# Designing a minibinder for a DUF1697 protein

How can a small helical protein grip a surface built largely from loops? This site on a DUF1697 domain-containing protein from Chitinophagaceae mixes exposed backbone, polar side chains and hydrophobic patches, and a binder must compensate for the water it strips from each polar group.

Target sequence: MTRYVAFLRAVNVGGRQVKMEVLRELFSQAGFKNVKTYIQSGNVIFDSSSKDCASLENKIEQLLLKNLGFDVPTCIRSTAELSAVVDNTPFPGIIPNKELQIYVAFLQTWPGKEAIAILETMQNDIETYRINGREVYVLTKKIEGGNPFSNNFLEKKLRLVATTRNWATIQKVLL

Starting binder: GYYSEYEVEEVIADLRRRGVEVTEEEARALAAAGYSDIELDDIIAQLTAEQLRQFVDFVMANQ

Structure prediction before any mutation:
């Protein structure tokens, strides 16, 4: 059994409400084991014997579409993969605070060399983008003058599905 | 630390950085709505400005 976290894109905001109990029940009925949720932003922790992440993502997306009636793009990672995300931070020694935040945007696929080149054009004095595998790390200064980073901004630039979580959420789902 | 509290000023600043203007009353409603600081930060980072406007309206309607 491998432990996974599913990061659901943009649930429980505005008119697309989904109760965490419903998510836990849907995942359990689909055959996933030890299903838990962390906060209402759509972090579902579960066990599965499958090691095929792309197949799991598709299965979960189809499950959610069928039962909720709308698309919920989903990125999954094993807890081993998430531990590596934390351990291999491109921002060593930096702890989020009132002046700085770290986000990780999880991609469904490796973004390719063209997308990596786009990220280099996005660098500025406020935001630092670093990519490793299927993760885009974003270090953001919280200063006046705006911060264009958001999950939507990244998705539009890369033309790829992404789900973004802050550093604290990633650490909490590993506990 | 950053993750222990959200102040009304921080909520307003974060939303303004996303291009979402909120009233002081709206910012107070968000701070009082029972979302953790971690959860609010994730919500603000994940949503479009249009979705964030809808989220604020939802909180106001359900306070």
């Amino acid at each position: 059994m491998t432990r996974y976290v599913a990061f659901l894109r943009a649930v429980n905001v505005g008119g697309r409400q989904v109760k965490m109990e419903v998510l836990r029940e849907l995942f359990s009925q689909a055959g996933f084991k030890n299903v838990k949720t962390y906060i209402q932003s759509g972090n579902v922790i579960f066990d599965s014997s499958s090691k095929d992440c792309a197949s799991l993502e598709n299965k979960i997306e189809q499950l959610l579409l069928k039962n909720l009636g709308f698309d919920v793009p989903t990125c999954i990672r094993s807890t081993a993969e998430l531990s590596a995300v934390v351990d291999n931070t491109p921002f060593p020694g930096i702890i989020p605070n009132k002046e700085l935040q770290i986000y990780v945007a999880f991609l469904q696929t490796w973004p390719g060399k063209e997308a990596i080149a786009i990220l280099e054009t996005m660098q500025n004095d406020i935001e630092t983008y670093r990519i490793n595998g299927r993760e885009v790390y974003v270090l953001t200064k919280k200063i006046e003058g705006g911060n264009p980073f958001s999950n939507n901004f990244l998705e539009k630039k890369l033309r790829l599905v992404a789900t973004t979580r802050n550093w604290a959420t990633i650490q909490k789902v590993l506990l | 630390g950053y993750y222990s509290e959200y102040e009304v000023e921080e909520v307003i600043a974060d939303l303004r950085r996303r291009g979402v203007e909120v009233t002081e009353e709206e910012a107070r409603a968000l701070a009082a709505a029972g979302y953790s600081d971690i959860e609010l930060d994730d919500i603000i980072a994940q949503l479009t400005a249009e979705q964030l406007r809808q989220f604020v309206d939802f909180v106001m309607a359900n306070q």

All structures and binding effects here, however plausible, are computed rather than measured. Each trial modifies the baseline, meaning the best design so far.

## Trial 1: D42Q

Binder Asp42, in helix 3, rests against target Arg165 and hydrogen-bonds to Asn166 and Thr169. Is D42Q bad news for binding?

Prediction: Yes, binding suffers greatly. No reliable binding geometry emerges. Glutamine is longer and uncharged, so this polar spot probably prefers a compact carboxylate.

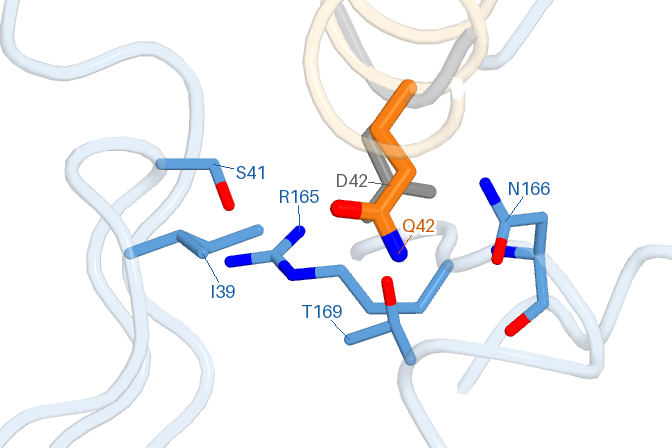
D42Q overlaid on the earlier pose, with the old side chain gray, the new one orange, and target Arg165, Asn166 and Thr169 blue. These views use one predicted model apiece and draw its polar contacts as dashes; the text goes by what most predictions agree on, which may be fewer bonds.

## Trial 2: Y2L/A45G

Binder loop residue Tyr2 has no steady contact, while Ala45 in helix 3 touches target Tyr103 and shares a backbone hydrogen bond with Asn151. Which way does binding move with Y2L/A45G?

Prediction: Downward. The binder's placement becomes uncertain. Glycine may sacrifice packing and loosen the helix, though neither substitution is tested alone.

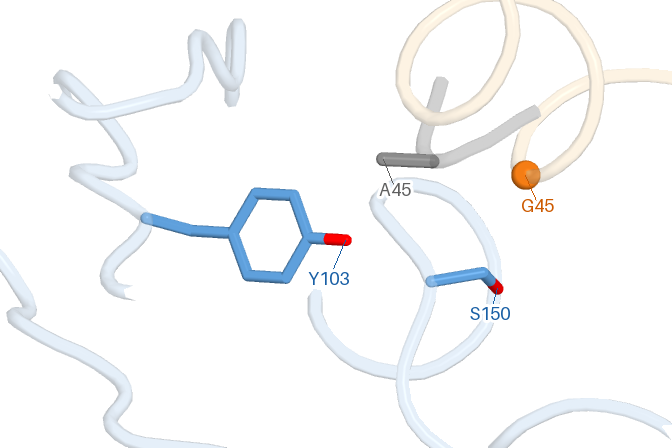
A45G beside target Tyr103 and Ser150.

## Trial 3: I38D

Binder Ile38, in helix 3, lies against target Ala168 and Thr169, and its backbone hydrogen-bonds to Asn166. Does I38D tend to improve or spoil binding?

Prediction: It tends to improve it, and I38D joins the baseline. Asp38 hydrogen-bonds to target Asn166 through its side chain, which may suit this polar neighbor better than hydrocarbon does. Elsewhere, binder Asp14 loses its salt bridge to target Lys142.

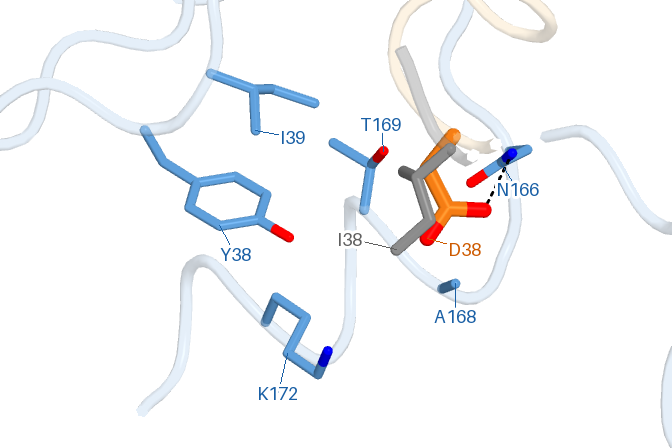
I38D near target Asn166, Ala168, Thr169 and Lys172.

## Trial 4: E39M/F55L

Binder Glu39, in helix 3, contacts target Ile39 and Gln40, hydrogen-bonding to the latter's backbone. Binder Phe55, in helix 4, grazes target Asn12 and Gly14. True or false: E39M/F55L would impair recognition?

Prediction: True, severely. No convincing complex forms. Methionine's inability to replace the carboxylate's hydrogen bond may be responsible, but F55L could contribute.

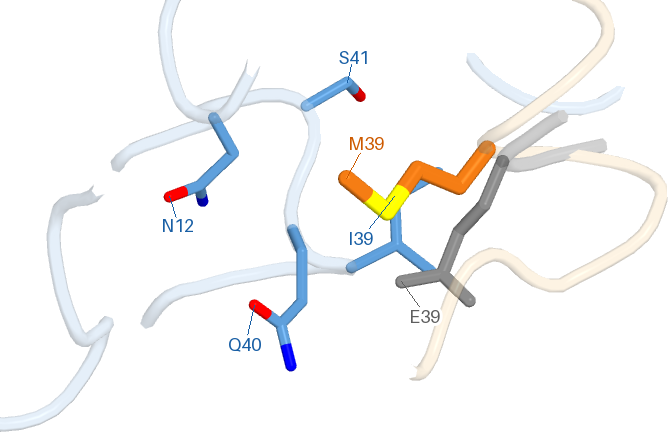
E39M beside target Ile39, Gln40 and Ser41.

## Trial 5: R18K

Binder Arg18, in helix 1, leans on target Pro148. What does R18K do to affinity?

Prediction: It lowers it. Lys18 hydrogen-bonds to the backbone of target Phe149, but binder Tyr6 loses contact with target Lys98. Since charge is conserved, arginine's reach or flat guanidinium group may matter.

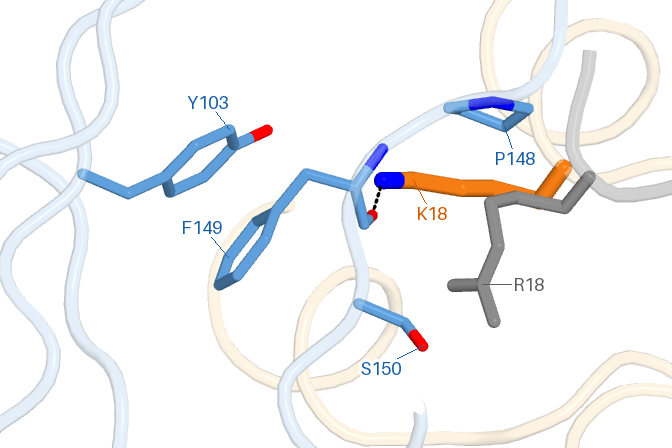
R18K near target Pro148, Phe149 and Ser150.

## Trial 6: R17M/S36D

Binder Arg17, in helix 1, lies along target Lys142 and Ile143, while binder loop residue Ser36 brushes target Ile39. Is R17M/S36D bad news for binding?

Prediction: Yes, binding falls sharply. The binder finds no dependable position. Both substitutions make it more negative, but their effects cannot be separated.

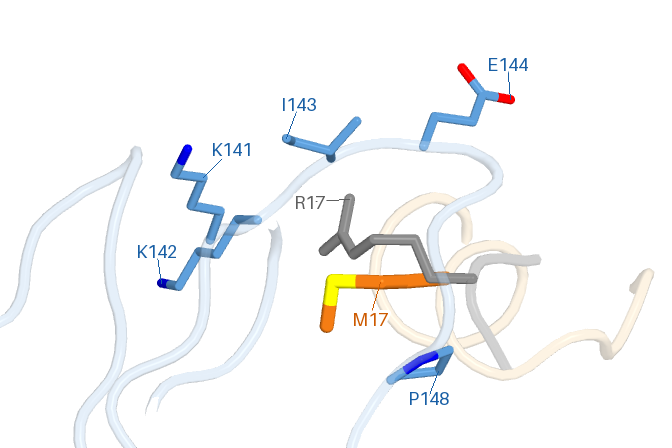
R17M near target Lys142, Ile143 and Glu144.

## Trial 7: E39H/D41N

In binder helix 3, Glu39 hydrogen-bonds to the backbone of target Gln40, and Asp41 to target Gln101, Tyr103 and Asn166. Which way does binding move with E39H/D41N?

Prediction: Steeply downward. No clear docking arrangement remains. Removing both carboxylates probably disrupts the hydrogen-bond network, though either loss could dominate.

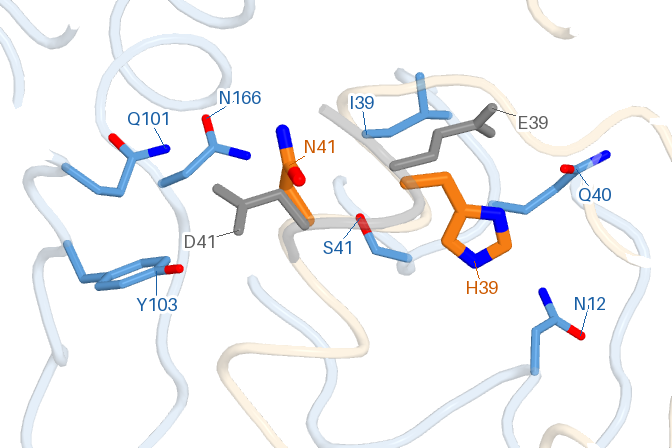
E39H/D41N among target Gln40, Gln101, Tyr103 and Asn166.

## Trial 8: D38E/F55K

Binder Asp38 hydrogen-bonds to target Asn166, and binder Phe55 skims target Asn12 and Gly14. Does D38E/F55K tend to improve or spoil binding?

Prediction: It tends to spoil it badly. The complex is poorly defined. Glutamate may overshoot aspartate's partner, or lysine may be ill suited to an aromatic residue's place.

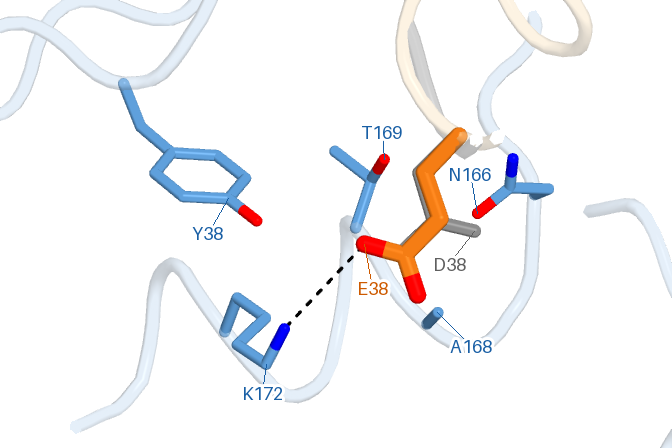
D38E near target Asn166, Thr169 and Lys172.

## Trial 9: Q46V

Binder Gln46, in helix 3, hydrogen-bonds to target Arg165 and the Ala10 backbone. True or false: Q46V would impair recognition?

Prediction: True, and greatly. The binder cannot be placed reliably, probably because valine has neither glutamine's reach nor its amide.

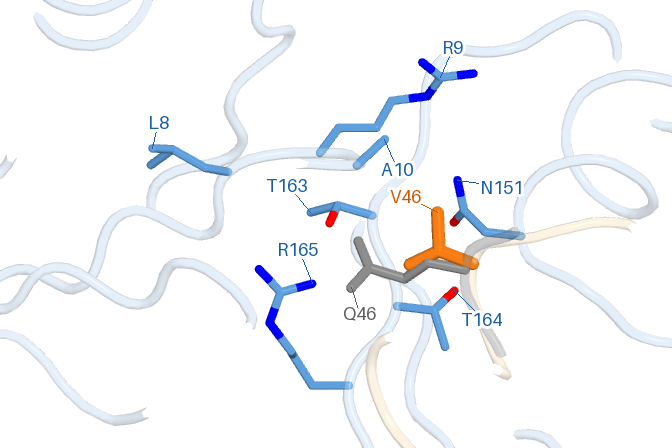
Q46V near target Ala10, Asn151 and Arg165.

## Trial 10: R16N

Binder Arg16, in helix 1, forms a salt bridge with target Glu144. What does R16N do to affinity?

Prediction: It lowers it. Short, neutral Asn16 makes no lasting contact. Binder Arg18 gains hydrogen bonds to target Tyr103 and the Phe149 backbone, apparently too little to offset the lost charge pair.

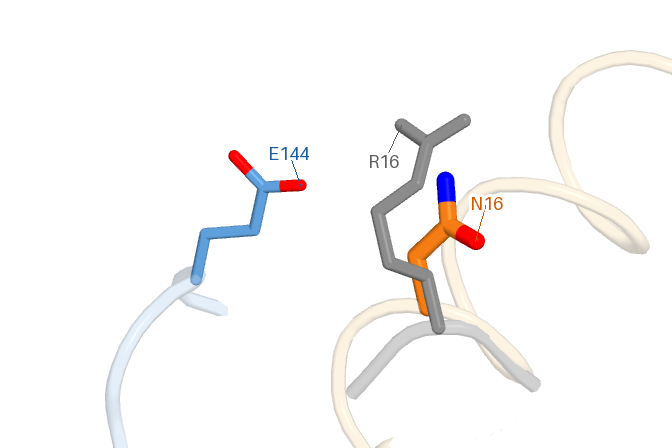
R16N with target Glu144.

## Trial 11: E39K/D42Y

Binder Glu39 engages target Ile39 and Gln40, while binder Asp42 meets target Arg165, Asn166 and Thr169. Is E39K/D42Y bad news for binding?

Prediction: Yes, very bad. No trustworthy arrangement appears. Charge reversal, a bulky ring or both may disrupt the polar contacts of helix 3.

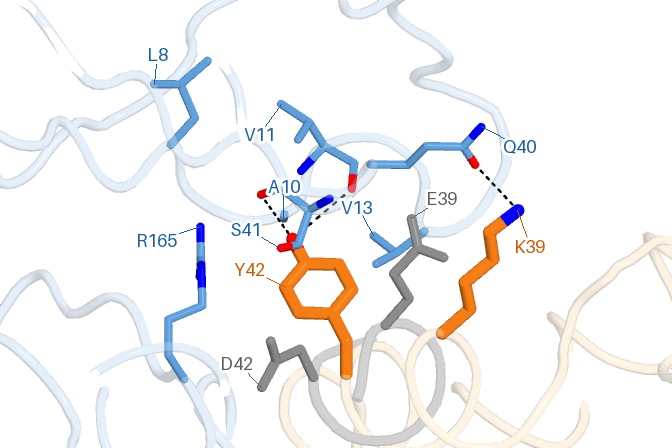
E39K/D42Y among target Gln40, Ser41 and Arg165.

## Trial 12: Q46H

Binder Gln46 links target Arg165 and the Ala10 backbone. Which way does binding move with Q46H?

Prediction: Far downward. The binding geometry is unresolved. Histidine can hydrogen-bond, so this result and Q46V together suggest that glutamine's length and shape matter beyond polarity alone.

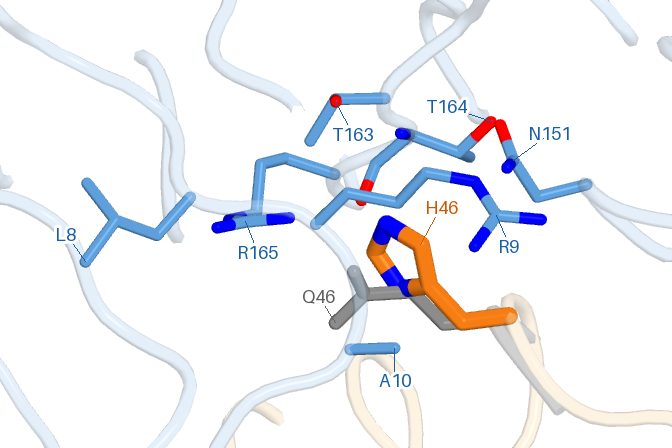
Q46H near target Ala10, Thr164 and Arg165.

## Trial 13: A45V

Binder Ala45 touches target Tyr103 and pairs backbone to backbone with Asn151. Does A45V tend to improve or spoil binding?

Prediction: It tends to improve it, and A45V is carried forward. Val45 keeps those contacts and also reaches target Phe149 and Thr164. Its extra methyl groups probably fill a hydrophobic hollow, consistent with the decline in the trial containing A45G.

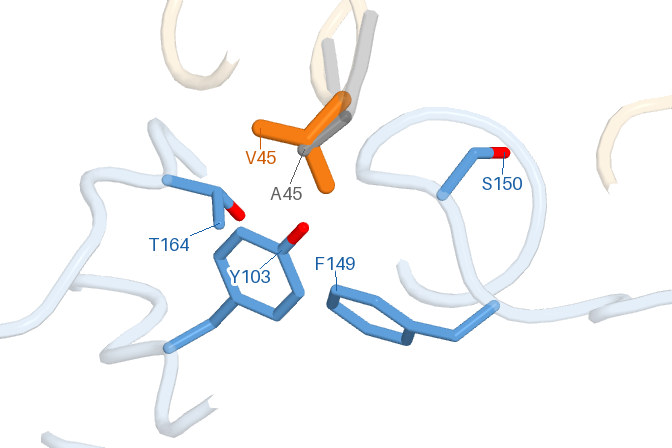
A45V among target Tyr103, Phe149 and Thr164.

## Trial 14: E10Q/F58Y

Binder Glu10, in helix 1, has no steady partner, and Phe58 in helix 4 rests on target Gly14 and Gln17. True or false: E10Q/F58Y would impair recognition?

Prediction: False; recognition stays about level, and the baseline is unchanged. Gln10 grazes target Ile143 and Gly146, while Tyr58 retains only target Gln17. The effects may be small or may cancel.

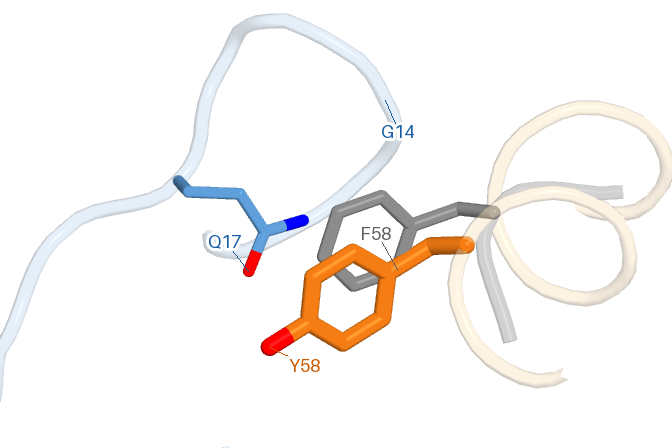
F58Y beside target Gly14 and Gln17.

## Trial 15: D42K

Binder Asp42 now hydrogen-bonds to target Ser41, Asn166 and Thr169, alongside Arg165. What does D42K do to affinity?

Prediction: It lowers it drastically. No well-defined complex results. Lysine likely crowds the site and repels target Arg165, again pointing to a preference for a short acid.

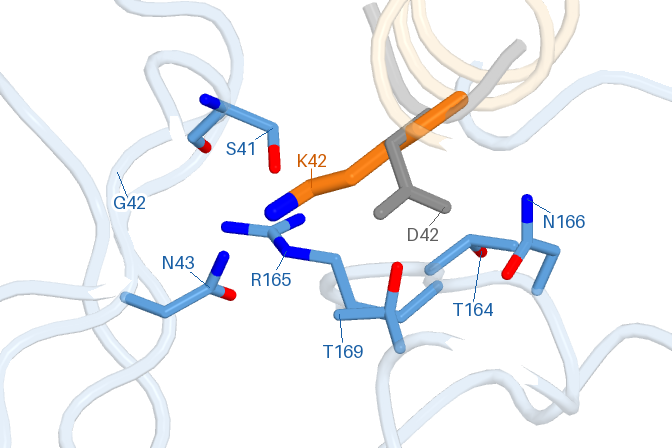
D42K overlaid on the earlier pose, with target Ser41, Arg165, Asn166 and Thr169.

## Trial 16: E10Q/L47G

Binder Glu10 still lacks a steady contact, and loop residue Leu47 sits against target Val13. Is E10Q/L47G bad news for binding?

Prediction: No, binding rises greatly, and both substitutions enter the baseline. Gln10 touches target Lys142 and hydrogen-bonds to the Ile143 backbone, while Gly47 only brushes target Val13. Binder Asp14 gains a hydrogen bond to the backbone of target Asn147.

Glycine's flexibility may let the helices settle differently. E10Q brings no gain alongside F58Y, but neither substitution here is isolated, so the credit belongs to the pair.

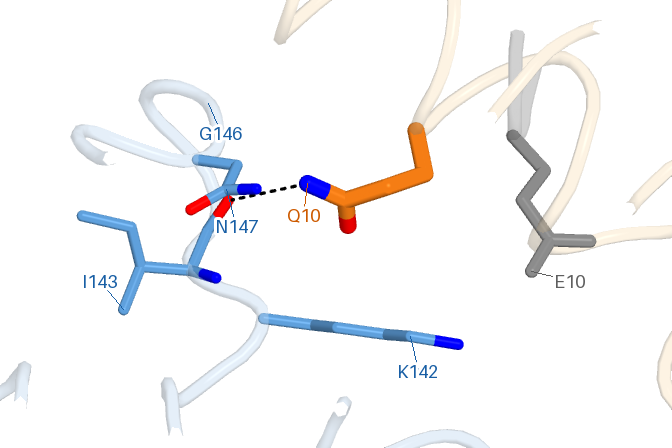
E10Q near target Lys142, Ile143 and Asn147.

## Trial 17: L52M/F55H

In binder helix 4, Leu52 skims target Val13, and Phe55 lies on target Val13 and Gly14. Which way does binding move with L52M/F55H?

Prediction: Downward. Met52 remains marginal, while His55 hydrogen-bonds to the backbones of target Asn12 and Gly14 but leaves Val13. Helix 1 also loses hydrogen bonds to the target. The new polar contacts may not repay these losses, though neither substitution can be singled out.

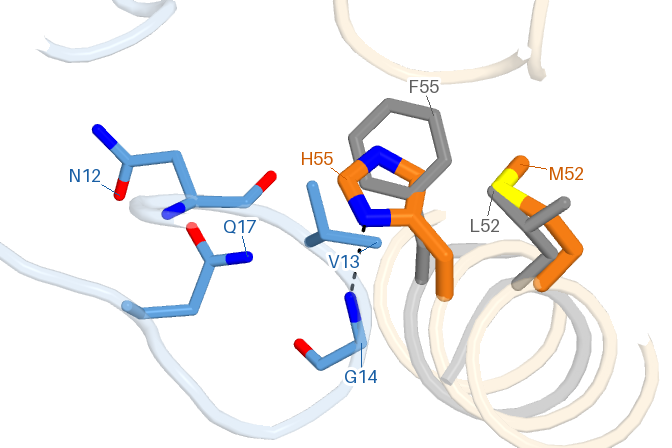
L52M/F55H beside target Asn12, Val13 and Gly14.

## Trial 18: A13M

Binder Ala13, in helix 1, lightly touches target Glu144, Gly145 and Gly146. Does A13M tend to improve or spoil binding?

Prediction: It seems to do neither, so the baseline stands. Met13 nestles against target Lys142, Ile143 and Glu144, but binder Gln10 and Asp14 lose their hydrogen bonds to that loop as Arg17 gains one, suggesting an even trade.

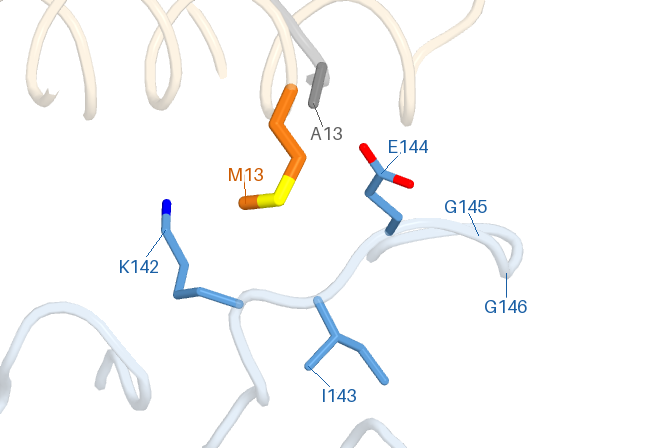
A13M beside target Lys142, Ile143 and Glu144.

## The resulting design

The best design carries E10Q/I38D/A45V/L47G and is predicted to bind far better than the starting one.

Final sequence: GYYSEYEVEQVIADLRRRGVEVTEEEARALAAAGYSDDELDDIIVQGTAEQLRQFVDFVMANQ

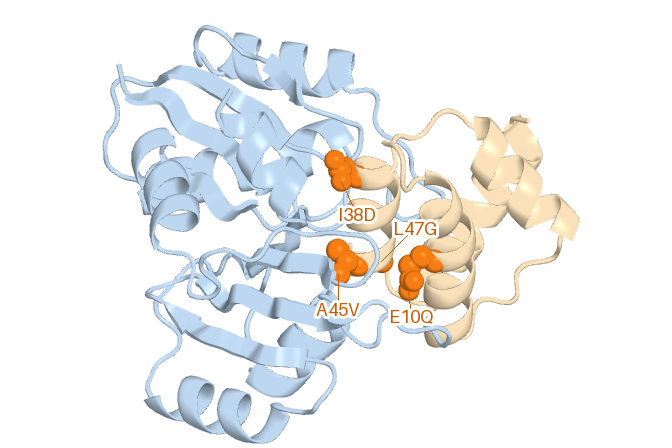
The final complex, with the target pale blue, the binder pale orange and the substituted side chains as orange spheres.

## What this target wants

The predictions favor a precisely fitted, acidic face on binder helix 3. Asp38, Asp41 and Asp42 converge on target Asn166, while binder Glu39 and Gln46 reach the target backbone at Gln40 and Ala10. Binder position 45 prefers a compact hydrophobe, valine, against target Tyr103 and Phe149.

Around this core, they favor arginines at binder positions 16 and 18, and possibly 17, facing the target loop from Lys142 to Ser150. Binder Gln10 and Gly47 are favored together, and Phe55 seems worth keeping against target Val13, although it is only ever changed alongside another residue.

For predicted binding, avoid enlarging, neutralizing or reversing the acids of helix 3, replacing Gln46, or assuming that a new hydrogen bond will repay the contacts it displaces.